# Mutations in a minibinder against Darcynin 1

The target is Darcynin 1 from Rhodobacterales, possibly a single domain of it: MTQTPARPPQTTGPAPVPLTVFLLLRARPSWLALDRSAREALAGPALAEAFGARGIRLRHFDAEAFHGRVSDIAMAEVDGPLAWHCAMERLRDSPLLARDHFEVVDILPAIEDGFRLYEAAAATLPQT

The starting design is a 64-residue minibinder: SEKNLFLAKINLMLEVYAQTLAVVVEMGKKGKLSPFSKKWYLKILKNMEKNIKREIEEYEEAQK

The predicted pose of the binder on its target:
């Protein structure tokens, strides 16, 4: 059988910590003035380039019924802060942010069920 | 054990902090850190530092 070299995992730093990032947005008047077709024409390519092209899963939620300032929430699953940074900088260059269609209200990074991660790590430690 | 859970949690918090700081340093060196990103990273790093301190204080209090 052919031999594939098994390269041991090597990294100059620790493996990225998986994050769920909630991007809290407020739609601006320029966005609200657009019809649905125009909104889709802007958002589709922007989100594809910032997130889809990077393999980042994104979900969108309408929040305007519940919150006085936040109209939209984007939920992204990323492999560490670097992946988020690259995606977010691309999004900032897109028409959605560069043309002031949305304002970033907040960015909330989180670890899904983070207690599971440190419980698993704790189980590998000596009992004292 | 309670001690092992505390150590594991602190280690995870420190790891995320270090990875976040590394982004700031590397992207800053490359000129790829916009003013918007600088503002948010400073906020996030400050909050993470405060939360790590709080975790240590809460553990110490629970040991009394």
């Amino acid at each position: 059988m052919t031999q594939t070299p098994a390269r041991p995992p090597q990294t100059t730093g620790p493996a990225p910590v998986p994050l769920t990032v909630f991007l809290l947005l407020r739609a601006r008047p320029s966005w609200l003035a657009l019809d649905r077709s125009a909104r889709e024409a802007l958002a589709g390519p922007a989100l594809a380039e910032a997130f889809g092209a990077r393999g980042i899963r994104l979900r969108h939620f309408d929040a305007e019924a519940f919150h006085g300032r936040v109209s939209d929430i984007a939920m992204a699953e990323v492999d560490g802060p670097l992946a988020w940074h690259c995606a977010m900088e691309r999004l900032r260059d897109s028409p959605l942010l560069a043309r002031d269609h949305f304002e970033v209200v907040d960015i909330l990074p989180a670890i899904e069920d983070g207690f599971r991660l440190y419980e698993a790590a704790a189980a590998t430690l000596p009992q004292t | 054990s309670e001690k092992n859970l505390f150590l594991a949690k602190i280690n995870l918090m420190l790891e995320v902090y270090a990875q976040t700081l590394a982004v700031v340093v590397e992207m800053g060196k490359k000129g790829k850190l916009s003013p918007f990103s600088k503002k948010w990273y400073l906020k996030i790093l400050k909050n993470m530092e405060k939360n790590i301190k709080r975790e240590i204080e809460e553990y110490e209090e629970a040991q009394k």

The binder has two helices joined by a loop. Helix 1 runs from the target's C-terminal helix, around Tyr118, past Val17 to Pro81. The loop sits by target His85 and Glu89, and helix 2 covers the target strand from Val104 to Ile107.

All structures and binding outcomes here are computed, not measured. Each variant is built on, and compared with, the best design so far, called the working design.

## L12K and Q19V

In helix 1, Leu12 touches target Val17, Ile111 and Leu117, while Gln19 hydrogen-bonds to the target backbone at Ala15 and Val17. The variant is predicted to impair binding severely. No reliable complex emerges, plausibly because lysine brings charge to a hydrophobic patch and valine's side chain cannot hydrogen-bond.

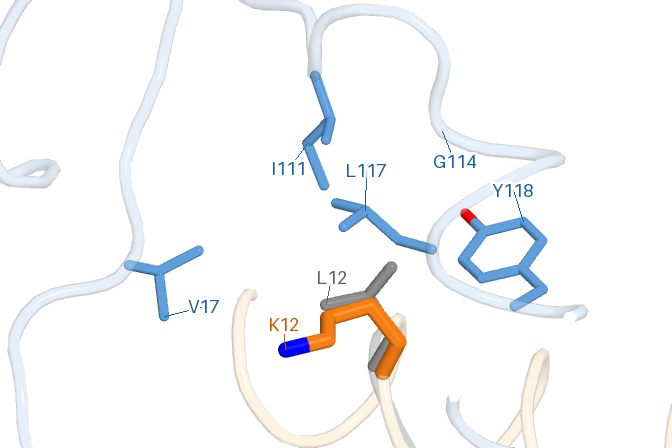
L12K near target Val17, Ile111 and Leu117, with the old side chain gray, the new orange and target residues blue. In every panel, a dashed line is a polar contact in that particular model; the text counts only contacts that most of the models share.

## L7I and A18D

Also in helix 1, Leu7 grazes target Leu125, and Ala18 has no steady partner. The pair is expected to enhance affinity and enters the working design. Ile7 rests against Leu125 while Asp18 stays free, so closer hydrophobic packing may contribute, although neither mutation is tested alone.

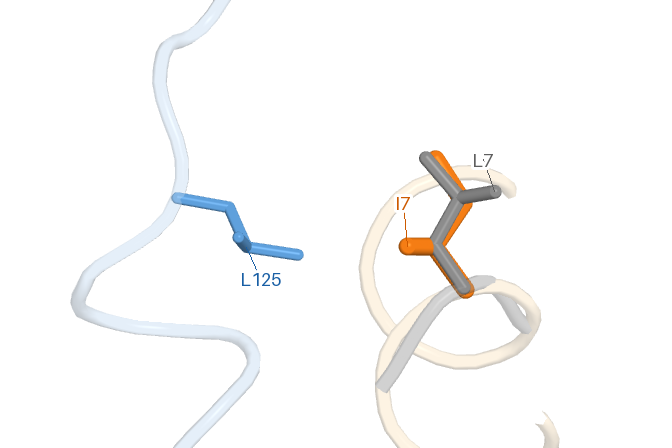
L7I beside target Leu125.

## K9I and K32E

Lys9 in helix 1 lies against target Tyr118, and the loop's Lys32 hydrogen-bonds through its backbone to target His85. By the model, this variant is far less likely to bind. It has no dependable pose, leaving the cause unclear.

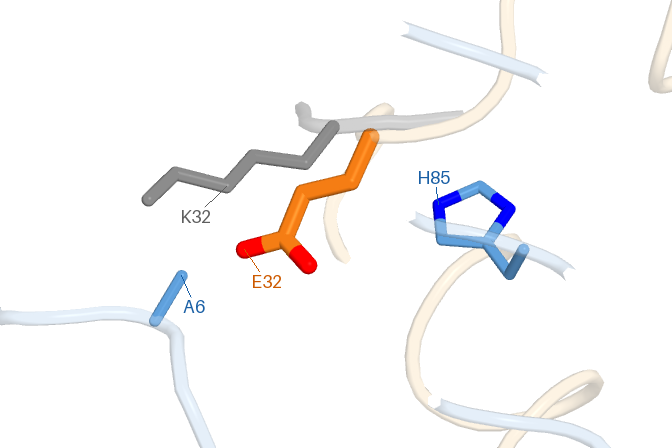
K32E, overlaid on the earlier design's pose, near target Ala6 and His85.

## S34H and W40L

The loop's Ser34 hydrogen-bonds to target Glu89, and Trp40 in helix 2 spans the target strand. These mutations are expected to reduce affinity. His34 leans on target Arg92 instead, and Leu40 reaches only Asp106 and Ile107, suggesting losses in both polar contact and strand coverage.

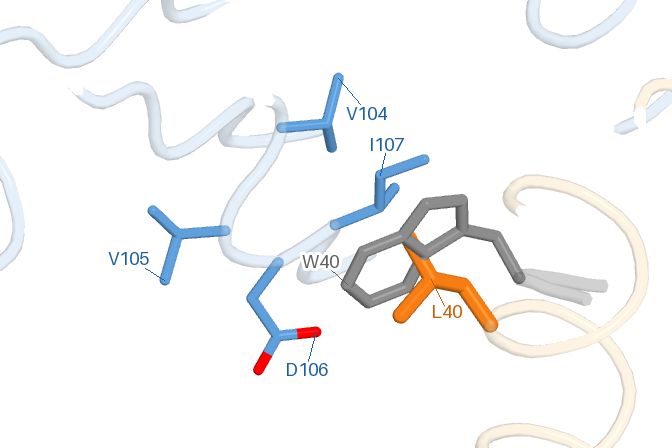
W40L over target Val104 to Ile107.

## F36Y and S37K

In helix 2, Phe36 nestles among target Met88, Arg92 and Val104, and Ser37 hydrogen-bonds to target Glu89. Binding is predicted to be greatly impaired. Tyr36 only skims Arg92, while Lys37 forms a salt bridge with Glu89 but approaches the positive Arg92. Repulsion, poorer packing and lost loop hydrogen bonds probably outweigh that bridge.

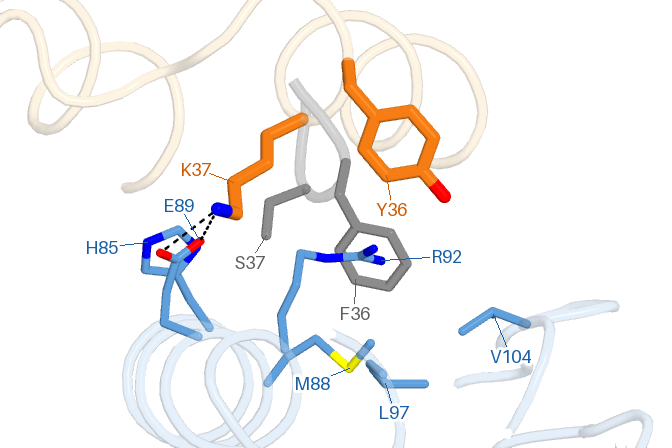
F36Y and S37K near target Met88, Glu89 and Arg92.

## Q19Y and L33Q

Binder Gln19 bonds to the target backbone beside Pro16 and Pro81, while the loop's Leu33 brushes target His85. The model makes this variant much less likely to bind. No convincing complex forms, perhaps because a bulky ring cannot reproduce glutamine's amide hydrogen bonds.

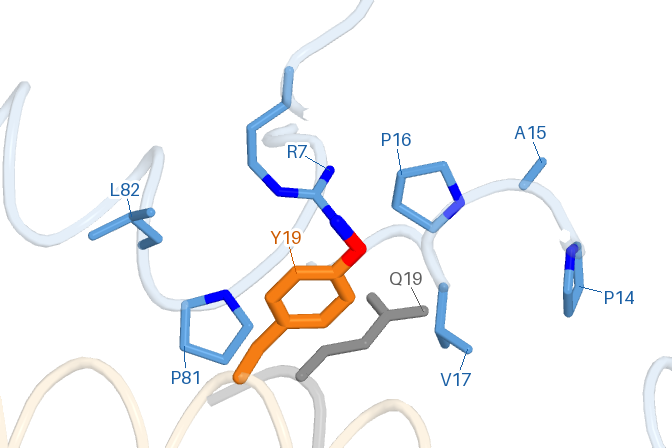
Q19Y near target Ala15, Pro16, Val17 and Pro81.

## K9M and W40M

Binder Lys9 contacts target Tyr118, and binder Trp40 covers the target strand. A large reduction in affinity is expected. Met9 keeps its partner, but Met40 touches only target Ile107. A slim, flexible chain seems a poor substitute for the broad indole ring.

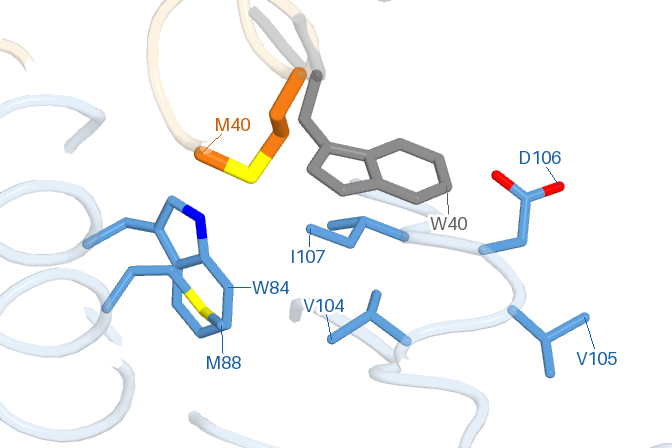
W40M beside target Val104 to Ile107.

## A8L and K43R

Ala8 in helix 1 fits against target Tyr118, Ala121 and Ala122, and Lys43 in helix 2 forms a salt bridge with target Asp106. The pair is predicted to impair binding. Arg43 keeps the bridge, but Leu8 loses Tyr118 and binder Asn4 loses its contacts, as though added bulk wedges the helix end away.

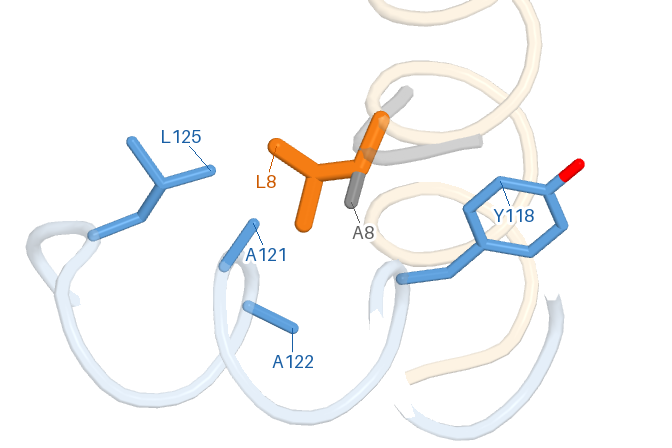
A8L facing target Tyr118, Ala121 and Ala122.

## N4V and W40K

Asn4, early in helix 1, touches target Ala122 and Leu125 and hydrogen-bonds to the Pro126 backbone; binder Trp40 lies along the strand. Affinity is expected to fall. Val4 retains only the packing, and Lys40 bonds to the target Val105 backbone and pairs with Asp106. These polar gains apparently cannot repay the losses.

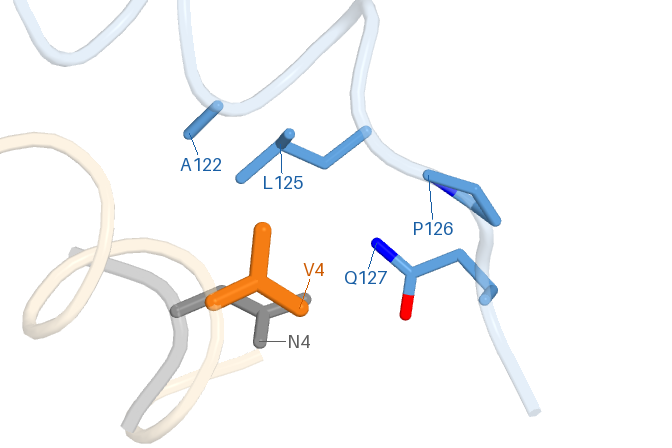
N4V near target Ala122, Leu125 and Pro126.

## V23I and K30N

Later in helix 1, Val23 meets target Pro81, Leu82 and His85, while Lys30 has no lasting contact. The variant is less likely to bind, by the model. Ile23 keeps the same partners, but binder Gln19 and Thr20 lose contacts, so the extra carbon may displace its neighbors.

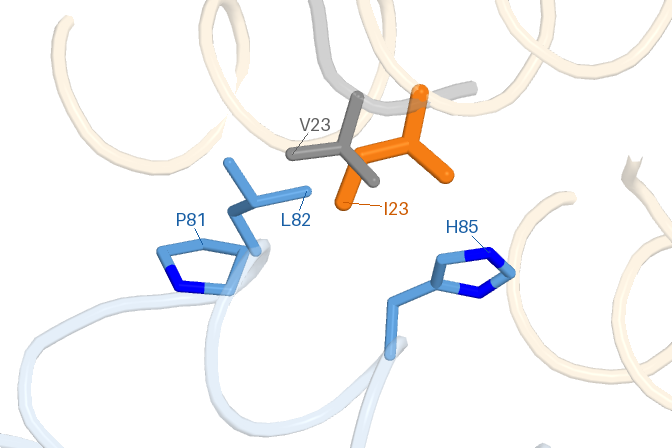
V23I against target Pro81, Leu82 and His85.

## N4M and K9L

Binder Asn4 bonds to the target Pro126 backbone, and binder Lys9 rests on target Tyr118. The mutations are predicted to impair binding sharply. The binder cannot be placed reliably, so loss of the amide hydrogen bond is only a possible explanation.

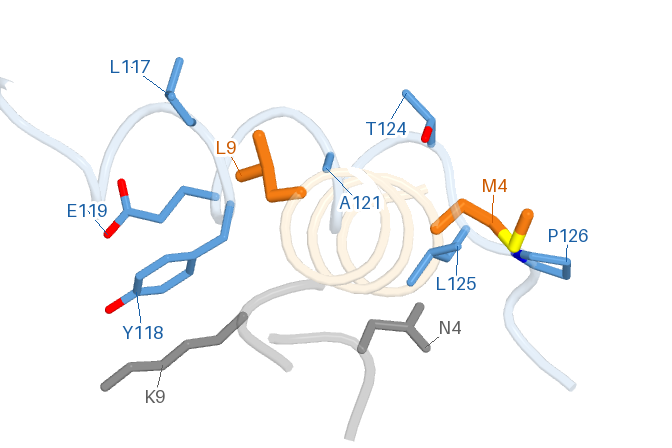
N4M and K9L, overlaid on the earlier design's pose, near target Tyr118, Leu125 and Pro126.

## M27G and L33K

Met27 in helix 1 presses on target His85, which binder Leu33 touches lightly. This pair is expected to reduce affinity greatly. Neither new residue holds a contact, and binder Lys32 trades its His85 bond for a salt bridge with target Asp93. Glycine removes packing and may also loosen the helix.

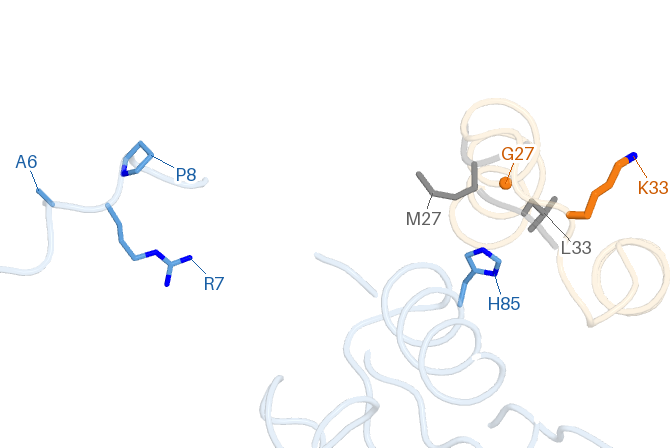
M27G and L33K near target Arg7 and His85.

## K30Y and K32Y

Binder Lys30 has no stable partner, and Lys32 uses its backbone to bond with target His85. The model finds binding less likely. Tyr30 remains free and Tyr32 keeps the bond, so the contacts do not explain the decline.

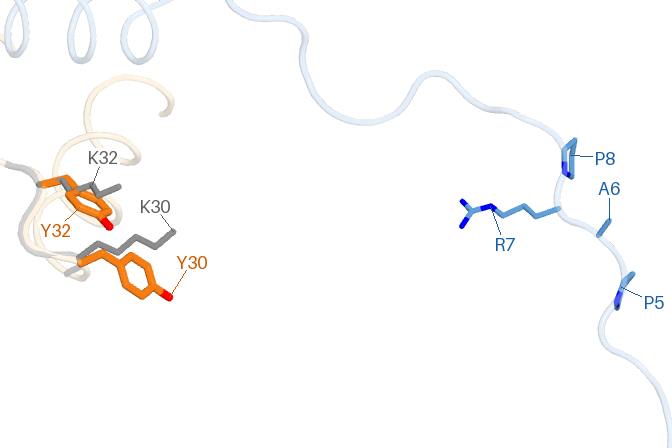
K30Y and K32Y near target Pro5 to Pro8.

## L12F and Y41F

Binder Leu12 touches target Ile111 and Leu117, while Tyr41 in helix 2 lies against target Trp84 and His85. Predicted affinity is essentially unchanged, and the working design stays. Both phenylalanines keep those partners, with Phe12 adding target Tyr118, which suggests room for a ring there.

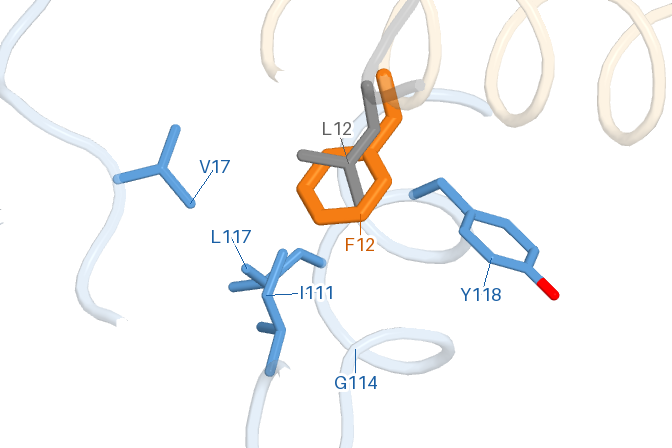
L12F among target Ile111, Leu117 and Tyr118.

## N4T and L12E

Binder Asn4 reaches the target Pro126 backbone, and Leu12 covers target Ile111 and Leu117. The variant is expected to reduce affinity substantially. Thr4 loses the hydrogen bond, and Glu12 leaves Ile111 to lie against target Leu117, Tyr118 and Ala121. As with Lys12, burying charge is probably costly.

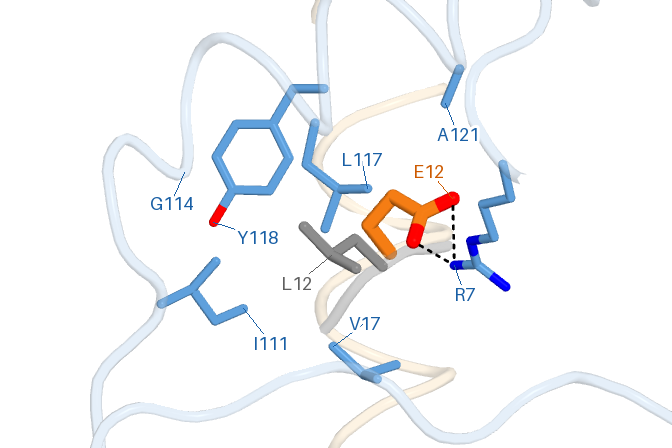
L12E near target Ile111, Leu117, Tyr118 and Ala121.

## K3R and E15T

In helix 1, Lys3 scarcely reaches target Thr128, and Glu15 rests on target Pro14. The variant is about as likely to bind, by the model, and is not kept. Arg3 has no steady contact and Thr15 still meets Pro14, suggesting tolerant positions.

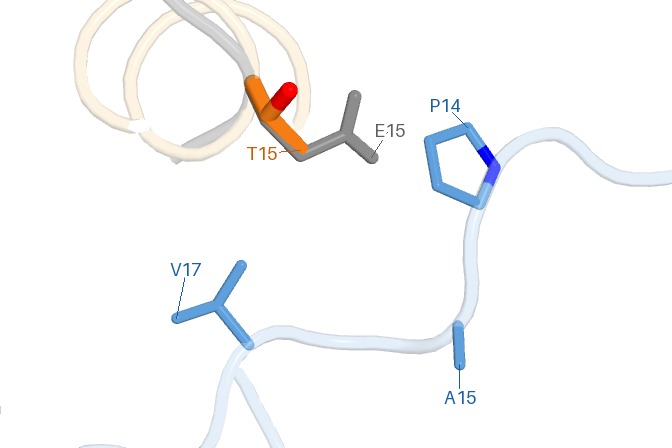
E15T beside target Pro14, Ala15 and Val17.

## K3T and Y41T

Binder Lys3 grazes target Thr128, and binder Tyr41 contacts target Trp84 and His85. The pair is predicted to improve binding and joins the working design. Thr3 remains peripheral, Thr41 just brushes target Met88, and binder Ser34 gains a backbone hydrogen bond to target Glu89. Removing the large ring may let the loop settle, though neither mutation is isolated.

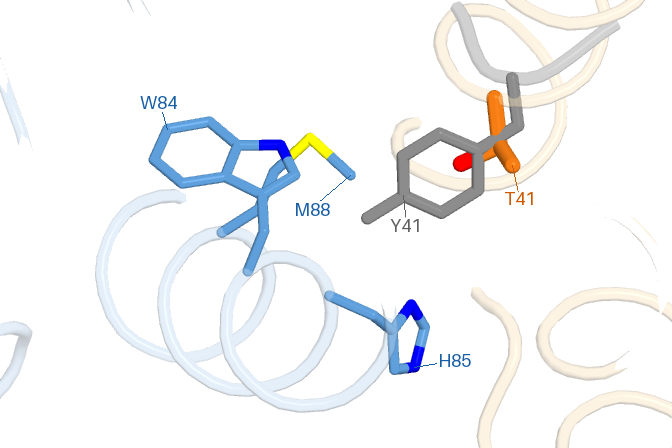
Y41T near target Trp84, His85 and Met88.

## T20I and T41H

Thr20 in helix 1 sits on target Pro81, and binder Thr41 makes slight contact with target Met88. These mutations are expected to enhance affinity, and both are kept. Ile20 offers Pro81 a fully nonpolar surface, while His41 lies against target His85 and hydrogen-bonds to it. Either could contribute.

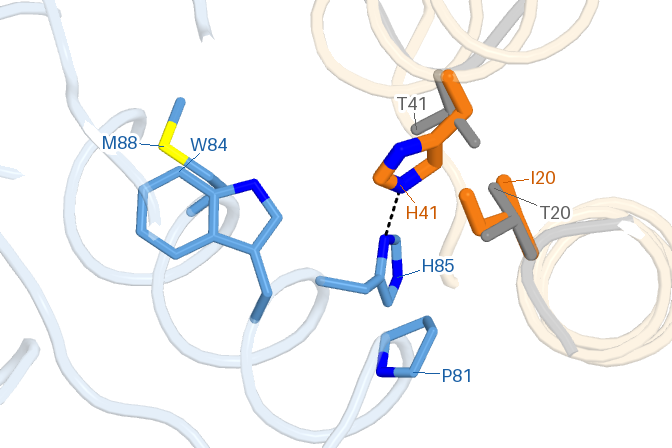
T20I and T41H near target Pro81 and His85.

## The final design

The best design carries K3T, L7I, A18D, T20I and Y41H, and is predicted to bind far better than the start: SETNLFIAKINLMLEVYDQILAVVVEMGKKGKLSPFSKKWHLKILKNMEKNIKREIEEYEEAQK

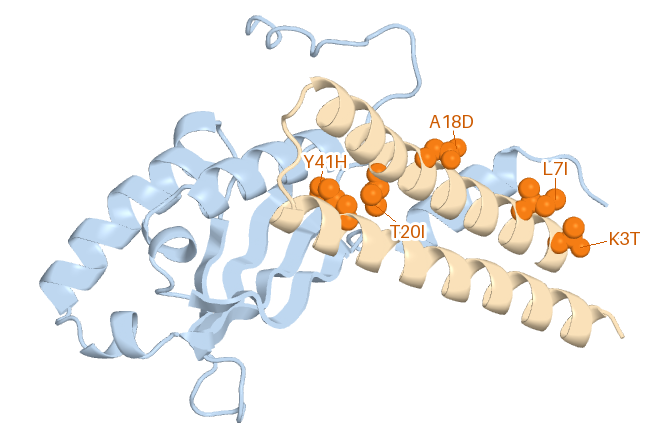
The final complex, with the target pale blue, the binder pale orange and side chains that differ from the start as orange spheres.

## What this target wants from a binder

Because mutations come in pairs, preferences at single positions are inferences. Along binder helix 1, the predictions favor fitted hydrophobic residues: Ile7 on target Leu125, a small Ala8, leucine or phenylalanine at position 12, Ile20 and Val23 around target Pro81, and Met27 on target His85. They also favor the amides of Asn4 and Gln19, which bond to the target backbone, and keeping Lys9 against target Tyr118.

In the loop and helix 2, they favor small, polar Ser34 and Ser37 at target Glu89, Phe36 by target Met88, and broad Trp40 across the strand. Binder His41 suits target His85, and Lys43 complements target Asp106.

The predictions argue against charge at binder position 12, added bulk at 8 or 23, glycine at 27, lysine at 37 and smaller side chains at 40. A new salt bridge appears to be poor compensation for lost packing.